Engineer: The target is a bacterial 2-phospho-L-lactate guanylyltransferase, or possibly one domain of it.

Target sequence: MQATSFTYDPGTRSGSVLLDDGTPVDFDAPAFDAGGLRLLRPGQRVRIETEGEGASLRITLVTLQTL

Starting design, an 81-residue minibinder: GKWIVQVIFRDKNGKYRLERFEANTEREAIRIAKRRARELKKQGAKEIMAFVMSEKAFYGYEPDYYYGWYYDENGKFREIQ

Predicted complex (target, then binder):
């Protein structure tokens, strides 16, 4: 699933993405660490893996699409 | 190749919005990004950011966008580093 990076805090290694419809979804440090990135800048295109749907949707991995 | 502009902003209701535009040249994409950001600022949108990337970057064949801009807290238009 593709998304756009929105926020990232290097101190917590957590942040958020925007889905293509603009819906924000948060990610935590385990999801970020699973993607193997050192940092994330706002506006970068990312690949995300998710579990659940609607209000229960959570991100389990965030990484750059080429990785 | 084609170029993609993405513009992110917070509307007056606090909802985040994402708009997408296509351009045939890098220069045109930059022009679109700056024009749309200015229009949104004039309309009172908040947290405005604009990005220009190649079509390859948008679909994951390159890792990054080429340009990004935002309005700072003083209303000054700045480039994202």
């Amino acid at each position: 699933m593709q998304a756009t990076s929105f926020t990232y805090d290097p101190g917590t290694r957590s942040g958020s993405v925007l889905l293509d419809d603009g819906t924000p979804v948060d990610f935590d440090a385990p999801a970020f660490d699973a993607g193997g990135l050192r940092l994330l800048r706002p506006g970068q295109r990312v690949r995300i893996e998710t579990e659940g749907e609607g209000a229960s949707l959570r991100i389990t991995l965030v990484t750059l699409q080429t990785l | 190749g084609k170029w993609i502009v993405q513009v992110i902003f917070r509307d007056k209701n606090g909802k985040y919005r994402l708009e997408r535009f296509e351009a045939n040249t890098e220069r045109e994409a930059i022009r679109i990004a700056k024009r749309r950001a200015r229009e949104l600022k004039k309309q009172g949108a908040k947290e405005i950011m604009a990005f220009v990337m190649s079509e390859k970057a948008f679909y994951g064949y390159e890792p990054d966008y080429y340009y990004g801009w935002y309005y700072d807290e003083n209303g000054k238009f700045r480039e994202i580093q």

Where is the site?

Analyst: It spans target strands and loops, with hydrophobic Phe6 and Leu18, acidic Asp20, the stretch from Arg41 to Arg45, and the C-terminal tail. All structures and binding changes here are computed predictions, not measurements.

Engineer: Does the Y16L mutant lose affinity for the target?

Analyst: No, it is predicted to gain affinity, and it becomes the parent. On the binder's second strand, leucine keeps tyrosine's contact with target Phe6 and adds Pro24, so it may fit this nonpolar patch better. Contacts also shift elsewhere, including lost polar links to target Arg41, which leaves the cause uncertain.

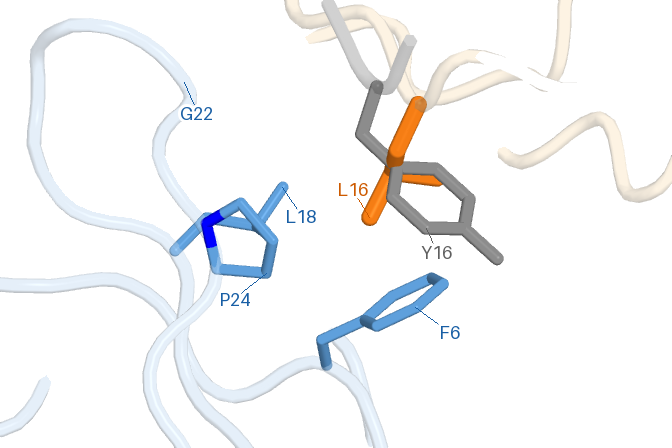
Y16L is shown with the old side chain gray, the new one orange, and target Phe6, Leu18, Gly22 and Pro24 blue. Throughout, dashed lines are the polar contacts of just the one model drawn; a bond that most other predictions lack is treated as absent in the text.

Engineer: Does L18N leave binding unchanged?

Analyst: No, predicted binding drops sharply. Binder Leu18, also on the second strand, rests against target Gly22, which asparagine only grazes. A polar amide probably makes a poor replacement for that hydrophobic packing.

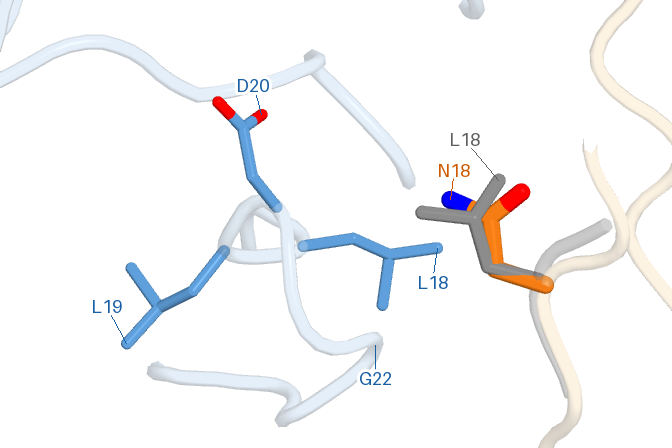
L18N is shown with target Leu18, Leu19, Asp20 and Gly22.

Engineer: Sort L16A with L18T and A57H: stronger binder, weaker binder, or no change?

Analyst: A much weaker binder, by prediction. Binder Ala16 still meets target Phe6 and Pro24, and His57, in the second helix, gains a backbone hydrogen bond to target Gln65. Binder Thr18, however, only skims target residues 18 to 22. Losing Leu18 is a plausible cause, though the three effects cannot be separated.

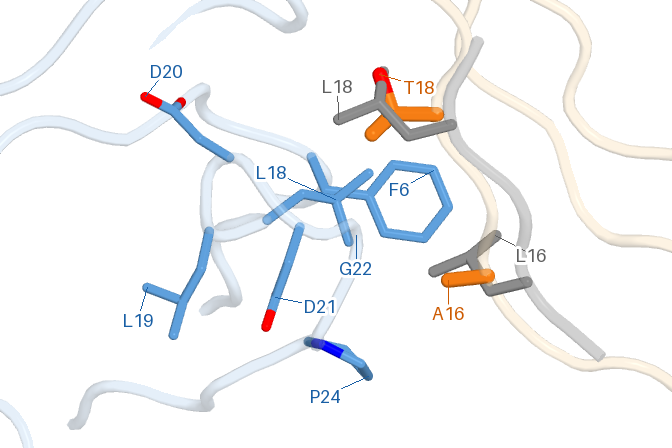
L16A and L18T are shown with target Phe6, Leu18 through Gly22, and Pro24.

Engineer: Does the F51H mutant lose affinity?

Analyst: Yes, modelled affinity is lost. On the third strand, histidine lies against target Pro42 and Gly43 just as phenylalanine does. Its greater polarity may suit that surface less well.

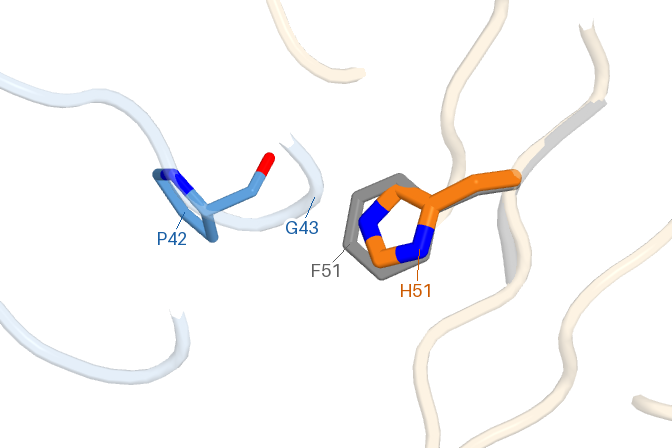
F51H is shown with target Pro42 and Gly43.

Engineer: Do L16M, F58N and D64E together leave binding unchanged?

Analyst: No, computed binding falls steeply, and the binder shifts on the target. Its Met16 loses target Pro24, its Asn58 in the second helix keeps target Arg45 but loses a hydrogen bond to Gln65, and its loop position 64 goes from marginal contacts to no stable partner. The salt bridge from binder Arg20 to target Asp20 also breaks. No single substitution can take the blame.

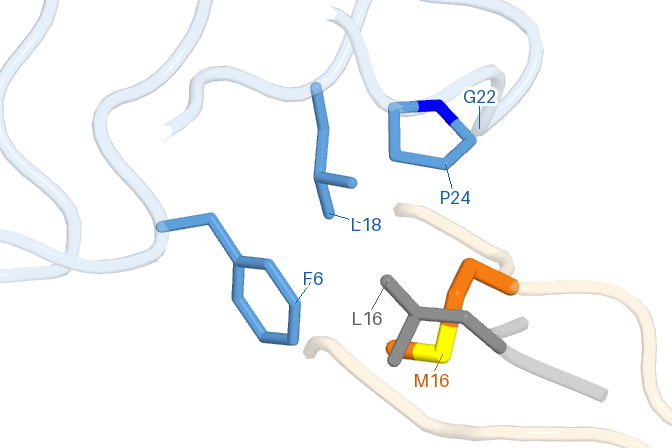
L16M is shown with target Phe6, Leu18, Gly22 and Pro24.

Engineer: Which bin for Y59E: stronger, weaker, or no change?

Analyst: Essentially no predicted change, so the parent stays. This second-helix position keeps its backbone hydrogen bond to target Gln2, suggesting the tyrosine ring adds little.

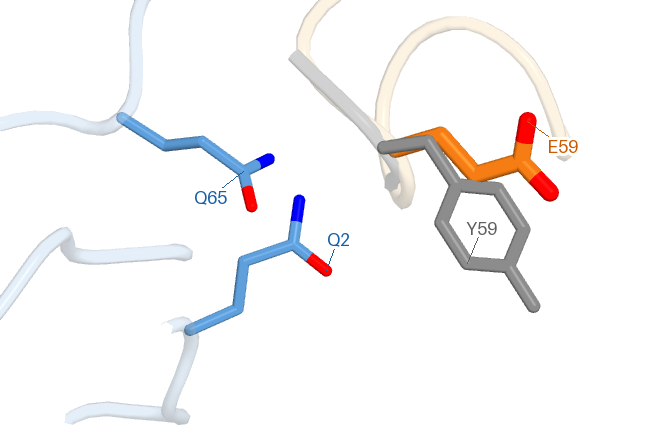
Y59E is shown with target Gln2 and Gln65.

Engineer: Does I8V cost affinity?

Analyst: No, predicted affinity is about preserved, though the substitution is not kept. Valine on the first strand still reaches target Phe6 and Leu18, so a slightly smaller hydrophobic side chain appears sufficient.

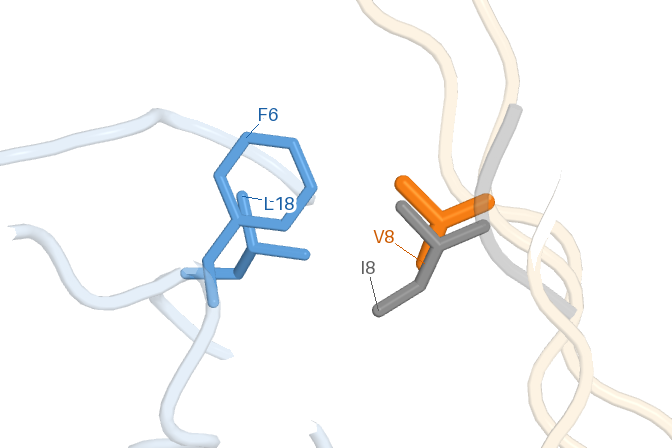
I8V is shown with target Phe6 and Leu18.

Engineer: Is binding unchanged with F58A?

Analyst: No, it is expected to fall a long way. Alanine retains a backbone hydrogen bond to target Arg45, but loses the packing against it and the bond to target Gln65. An aromatic ring can cover much of an arginine side chain, and a methyl group probably cannot compensate.

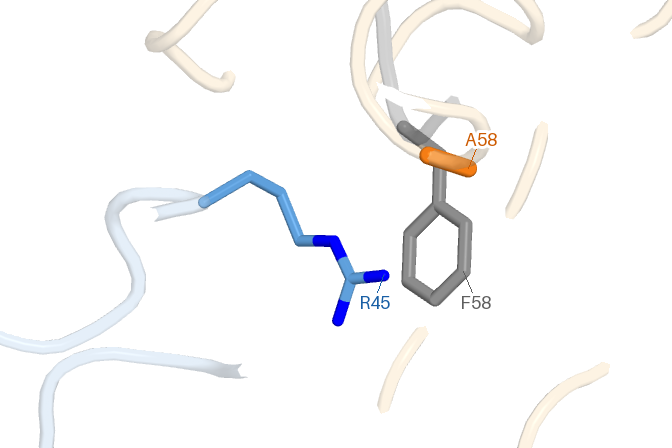
F58A is shown with target Arg45.

Engineer: Sort G60S: stronger, weaker, or no change?

Analyst: Weaker, as modelled. This loop glycine brushes the target's tail, whereas serine brushes target Gln2, and binder Phe58 switches a backbone hydrogen bond from target Gln65 to Gln2. Glycine may permit a loop shape that serine disfavors.

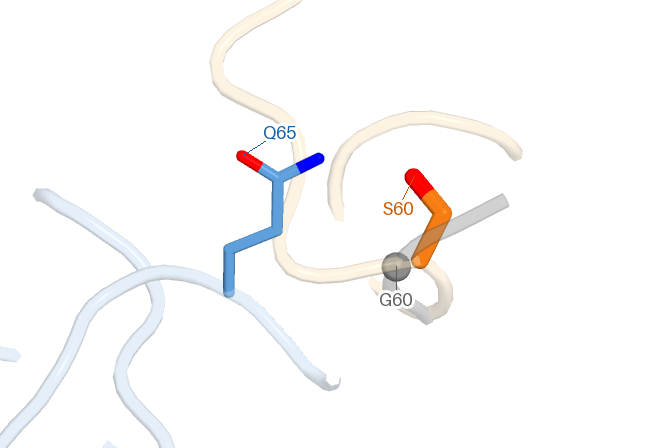
G60S is shown with target Gln65.

Engineer: Does the Q6L mutant lose affinity?

Analyst: No, computed affinity roughly holds, and the parent stays. This first-strand position gives up its hydrogen bond to target Thr4, and binder Arg20 loses both its salt bridge to target Asp20 and its closeness to Arg45. Neither bond looks essential.

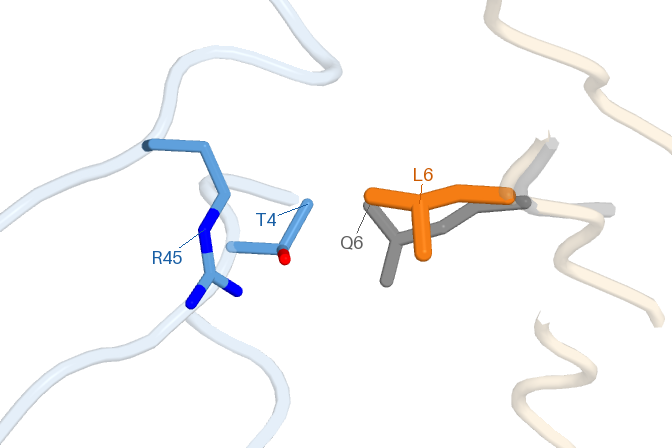
Q6L is shown with target Thr4 and Arg45.

Engineer: Does F51L leave binding unchanged?

Analyst: Yes, predicted binding is about the same, and the parent keeps Phe51. Leucine holds on to target Gly43 but lets go of Pro42. Alongside the histidine result, this suggests that being nonpolar matters more here than having a ring.

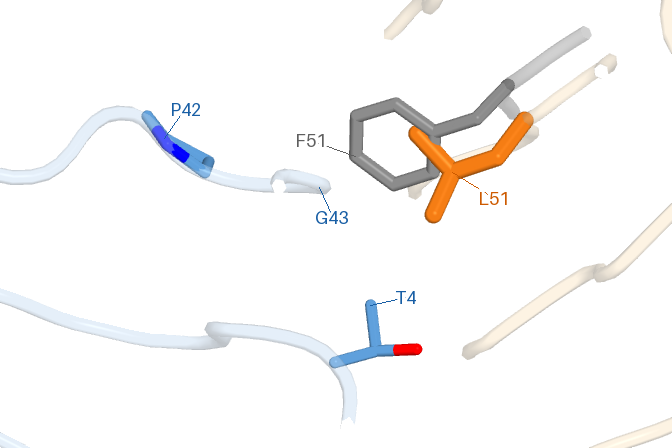
F51L is shown with target Thr4, Pro42 and Gly43.

Engineer: Where does R20F belong: stronger, weaker, or no change?

Analyst: Stronger, by prediction, and it joins Y16L in the parent. Binder Arg20, on the second strand, pairs with target Asp20 but also sits near the positive target Arg45. Phenylalanine lies against Asp20 without that repulsion, which may outweigh the lost salt bridge. Hydrogen bonds rearrange too, with binder Gln6 gaining one to the backbone of target Gly43.

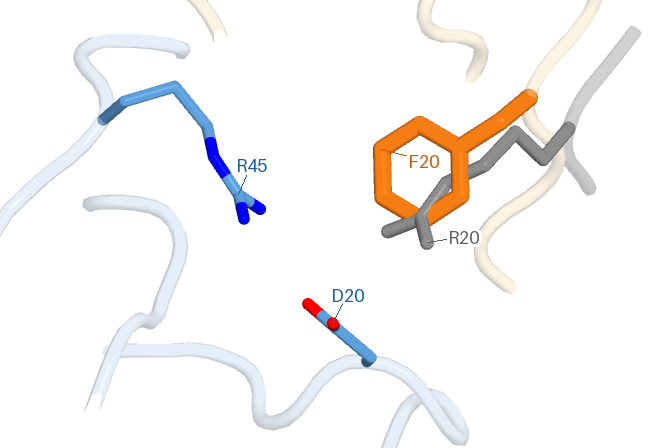
R20F is shown with target Asp20 and Arg45.

Engineer: Does L18G cost this parent affinity?

Analyst: Yes, the predicted loss is large. Binder Leu18 now packs against target Asp20, while glycine makes only a glancing contact with target Gly22. Removing the side chain probably sacrifices packing and may also loosen the strand.

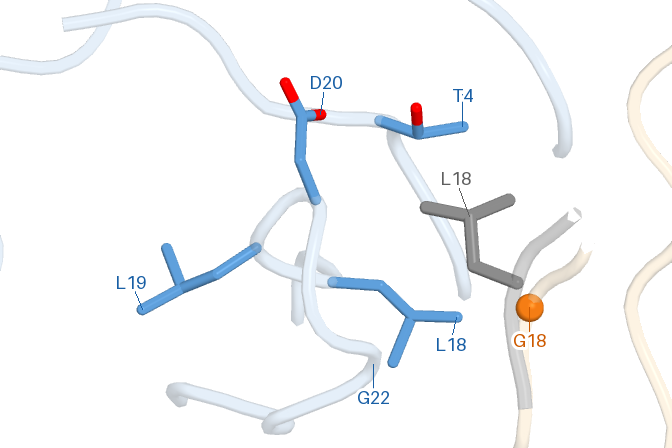
L18G is shown with target Thr4, Leu18, Leu19, Asp20 and Gly22.

Engineer: Does F58Y leave binding unchanged?

Analyst: Yes, modelled binding barely moves, so the parent keeps Phe58. Tyrosine preserves the packing against target Arg45 and the backbone hydrogen bonds to Gln2 and Arg45, consistent with the ring being the useful feature.

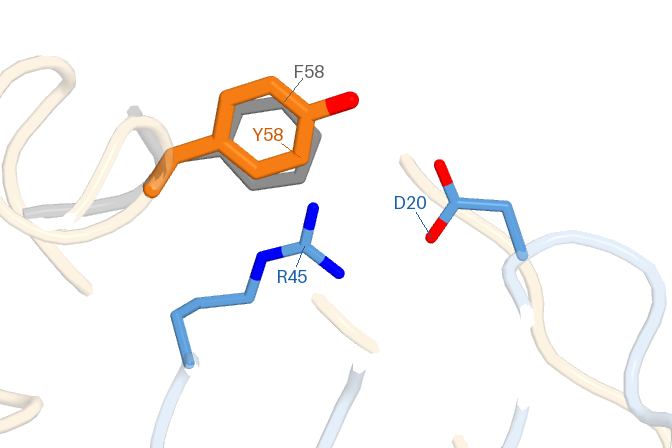
F58Y is shown with target Asp20 and Arg45.

Engineer: Sort Y59N: stronger, weaker, or no change?

Analyst: No appreciable change is predicted, and the parent stays. Tyrosine and asparagine both make only faint contact with target Gln2 and Gln65.

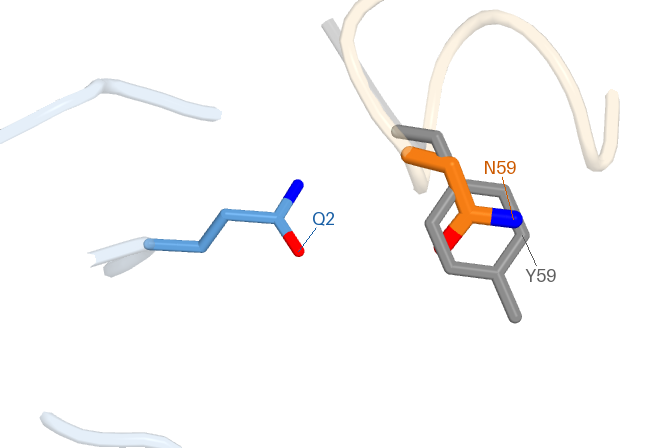
Y59N is shown with target Gln2.

Engineer: Does the mutant combining F20W, Y59N and Y65I lose affinity?

Analyst: No, it gains predicted affinity, and all three substitutions are kept. Binder Trp20 still lies against target Asp20, and Asn59 gains a backbone hydrogen bond to target Gln2. In the binder's loop, Ile65 keeps target Gly43 and Gln44 but drops tyrosine's hydrogen bonds to Arg41 and Pro42. Binder Gly60 and Tyr61 gain contacts with target Gln65. Since Y59N alone is neutral, the gain presumably involves one or both of the others.

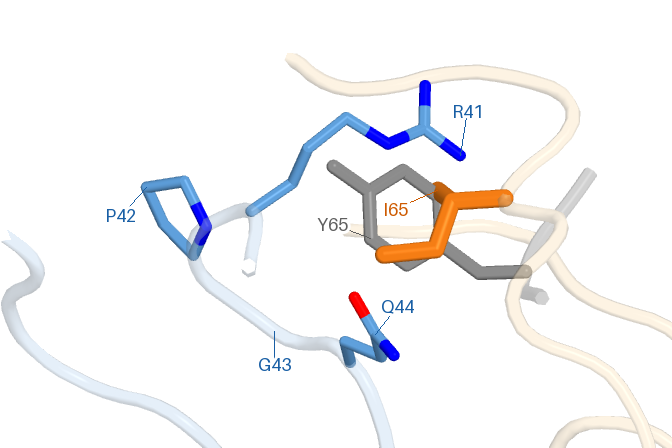
Y65I is shown with target Arg41, Pro42, Gly43 and Gln44.

Engineer: Which design is best overall?

Analyst: That one, which is predicted to bind far better than the start, with a confidently modelled interface. Relative to the starting design, it carries Y16L, R20W, Y59N and Y65I.

Final sequence: GKWIVQVIFRDKNGKLRLEWFEANTEREAIRIAKRRARELKKQGAKEIMAFVMSEKAFNGYEPDIYYGWYYDENGKFREIQ

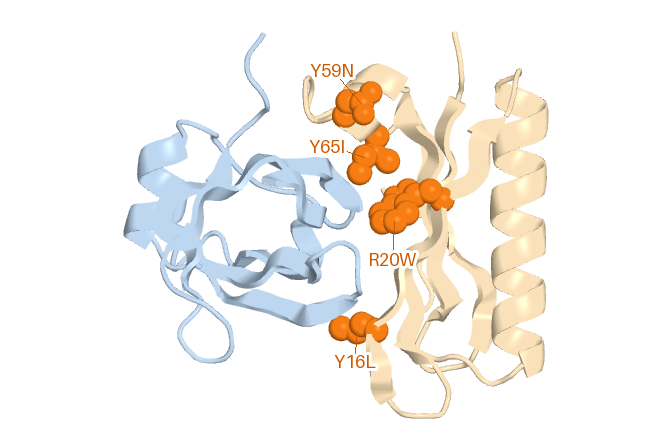
The final complex is shown with the target pale blue, the binder pale orange, and side chains that differ from the start as orange spheres.

Engineer: What does this target want from a binder?

Analyst: The predictions favor a hydrophobic strand face bordered by backbone hydrogen bonds. The clearest anchors are binder Leu18, against the target around Leu18 and Asp20, and phenylalanine or tyrosine at binder position 58, against target Arg45.

They also favor leucine at binder position 16 and isoleucine or valine at 8, both against target Phe6, along with an uncharged aromatic at 20 and phenylalanine or leucine at 51, over target Gly43. Glycine suits position 60, positions 6 and 59 tolerate the replacements tried, and isoleucine at 65 has support only in combination.

They argue against small or polar side chains at binder position 18, alanine at 58, histidine at 51, serine at 60, and arginine at 20, where the salt bridge comes with a like charge close by.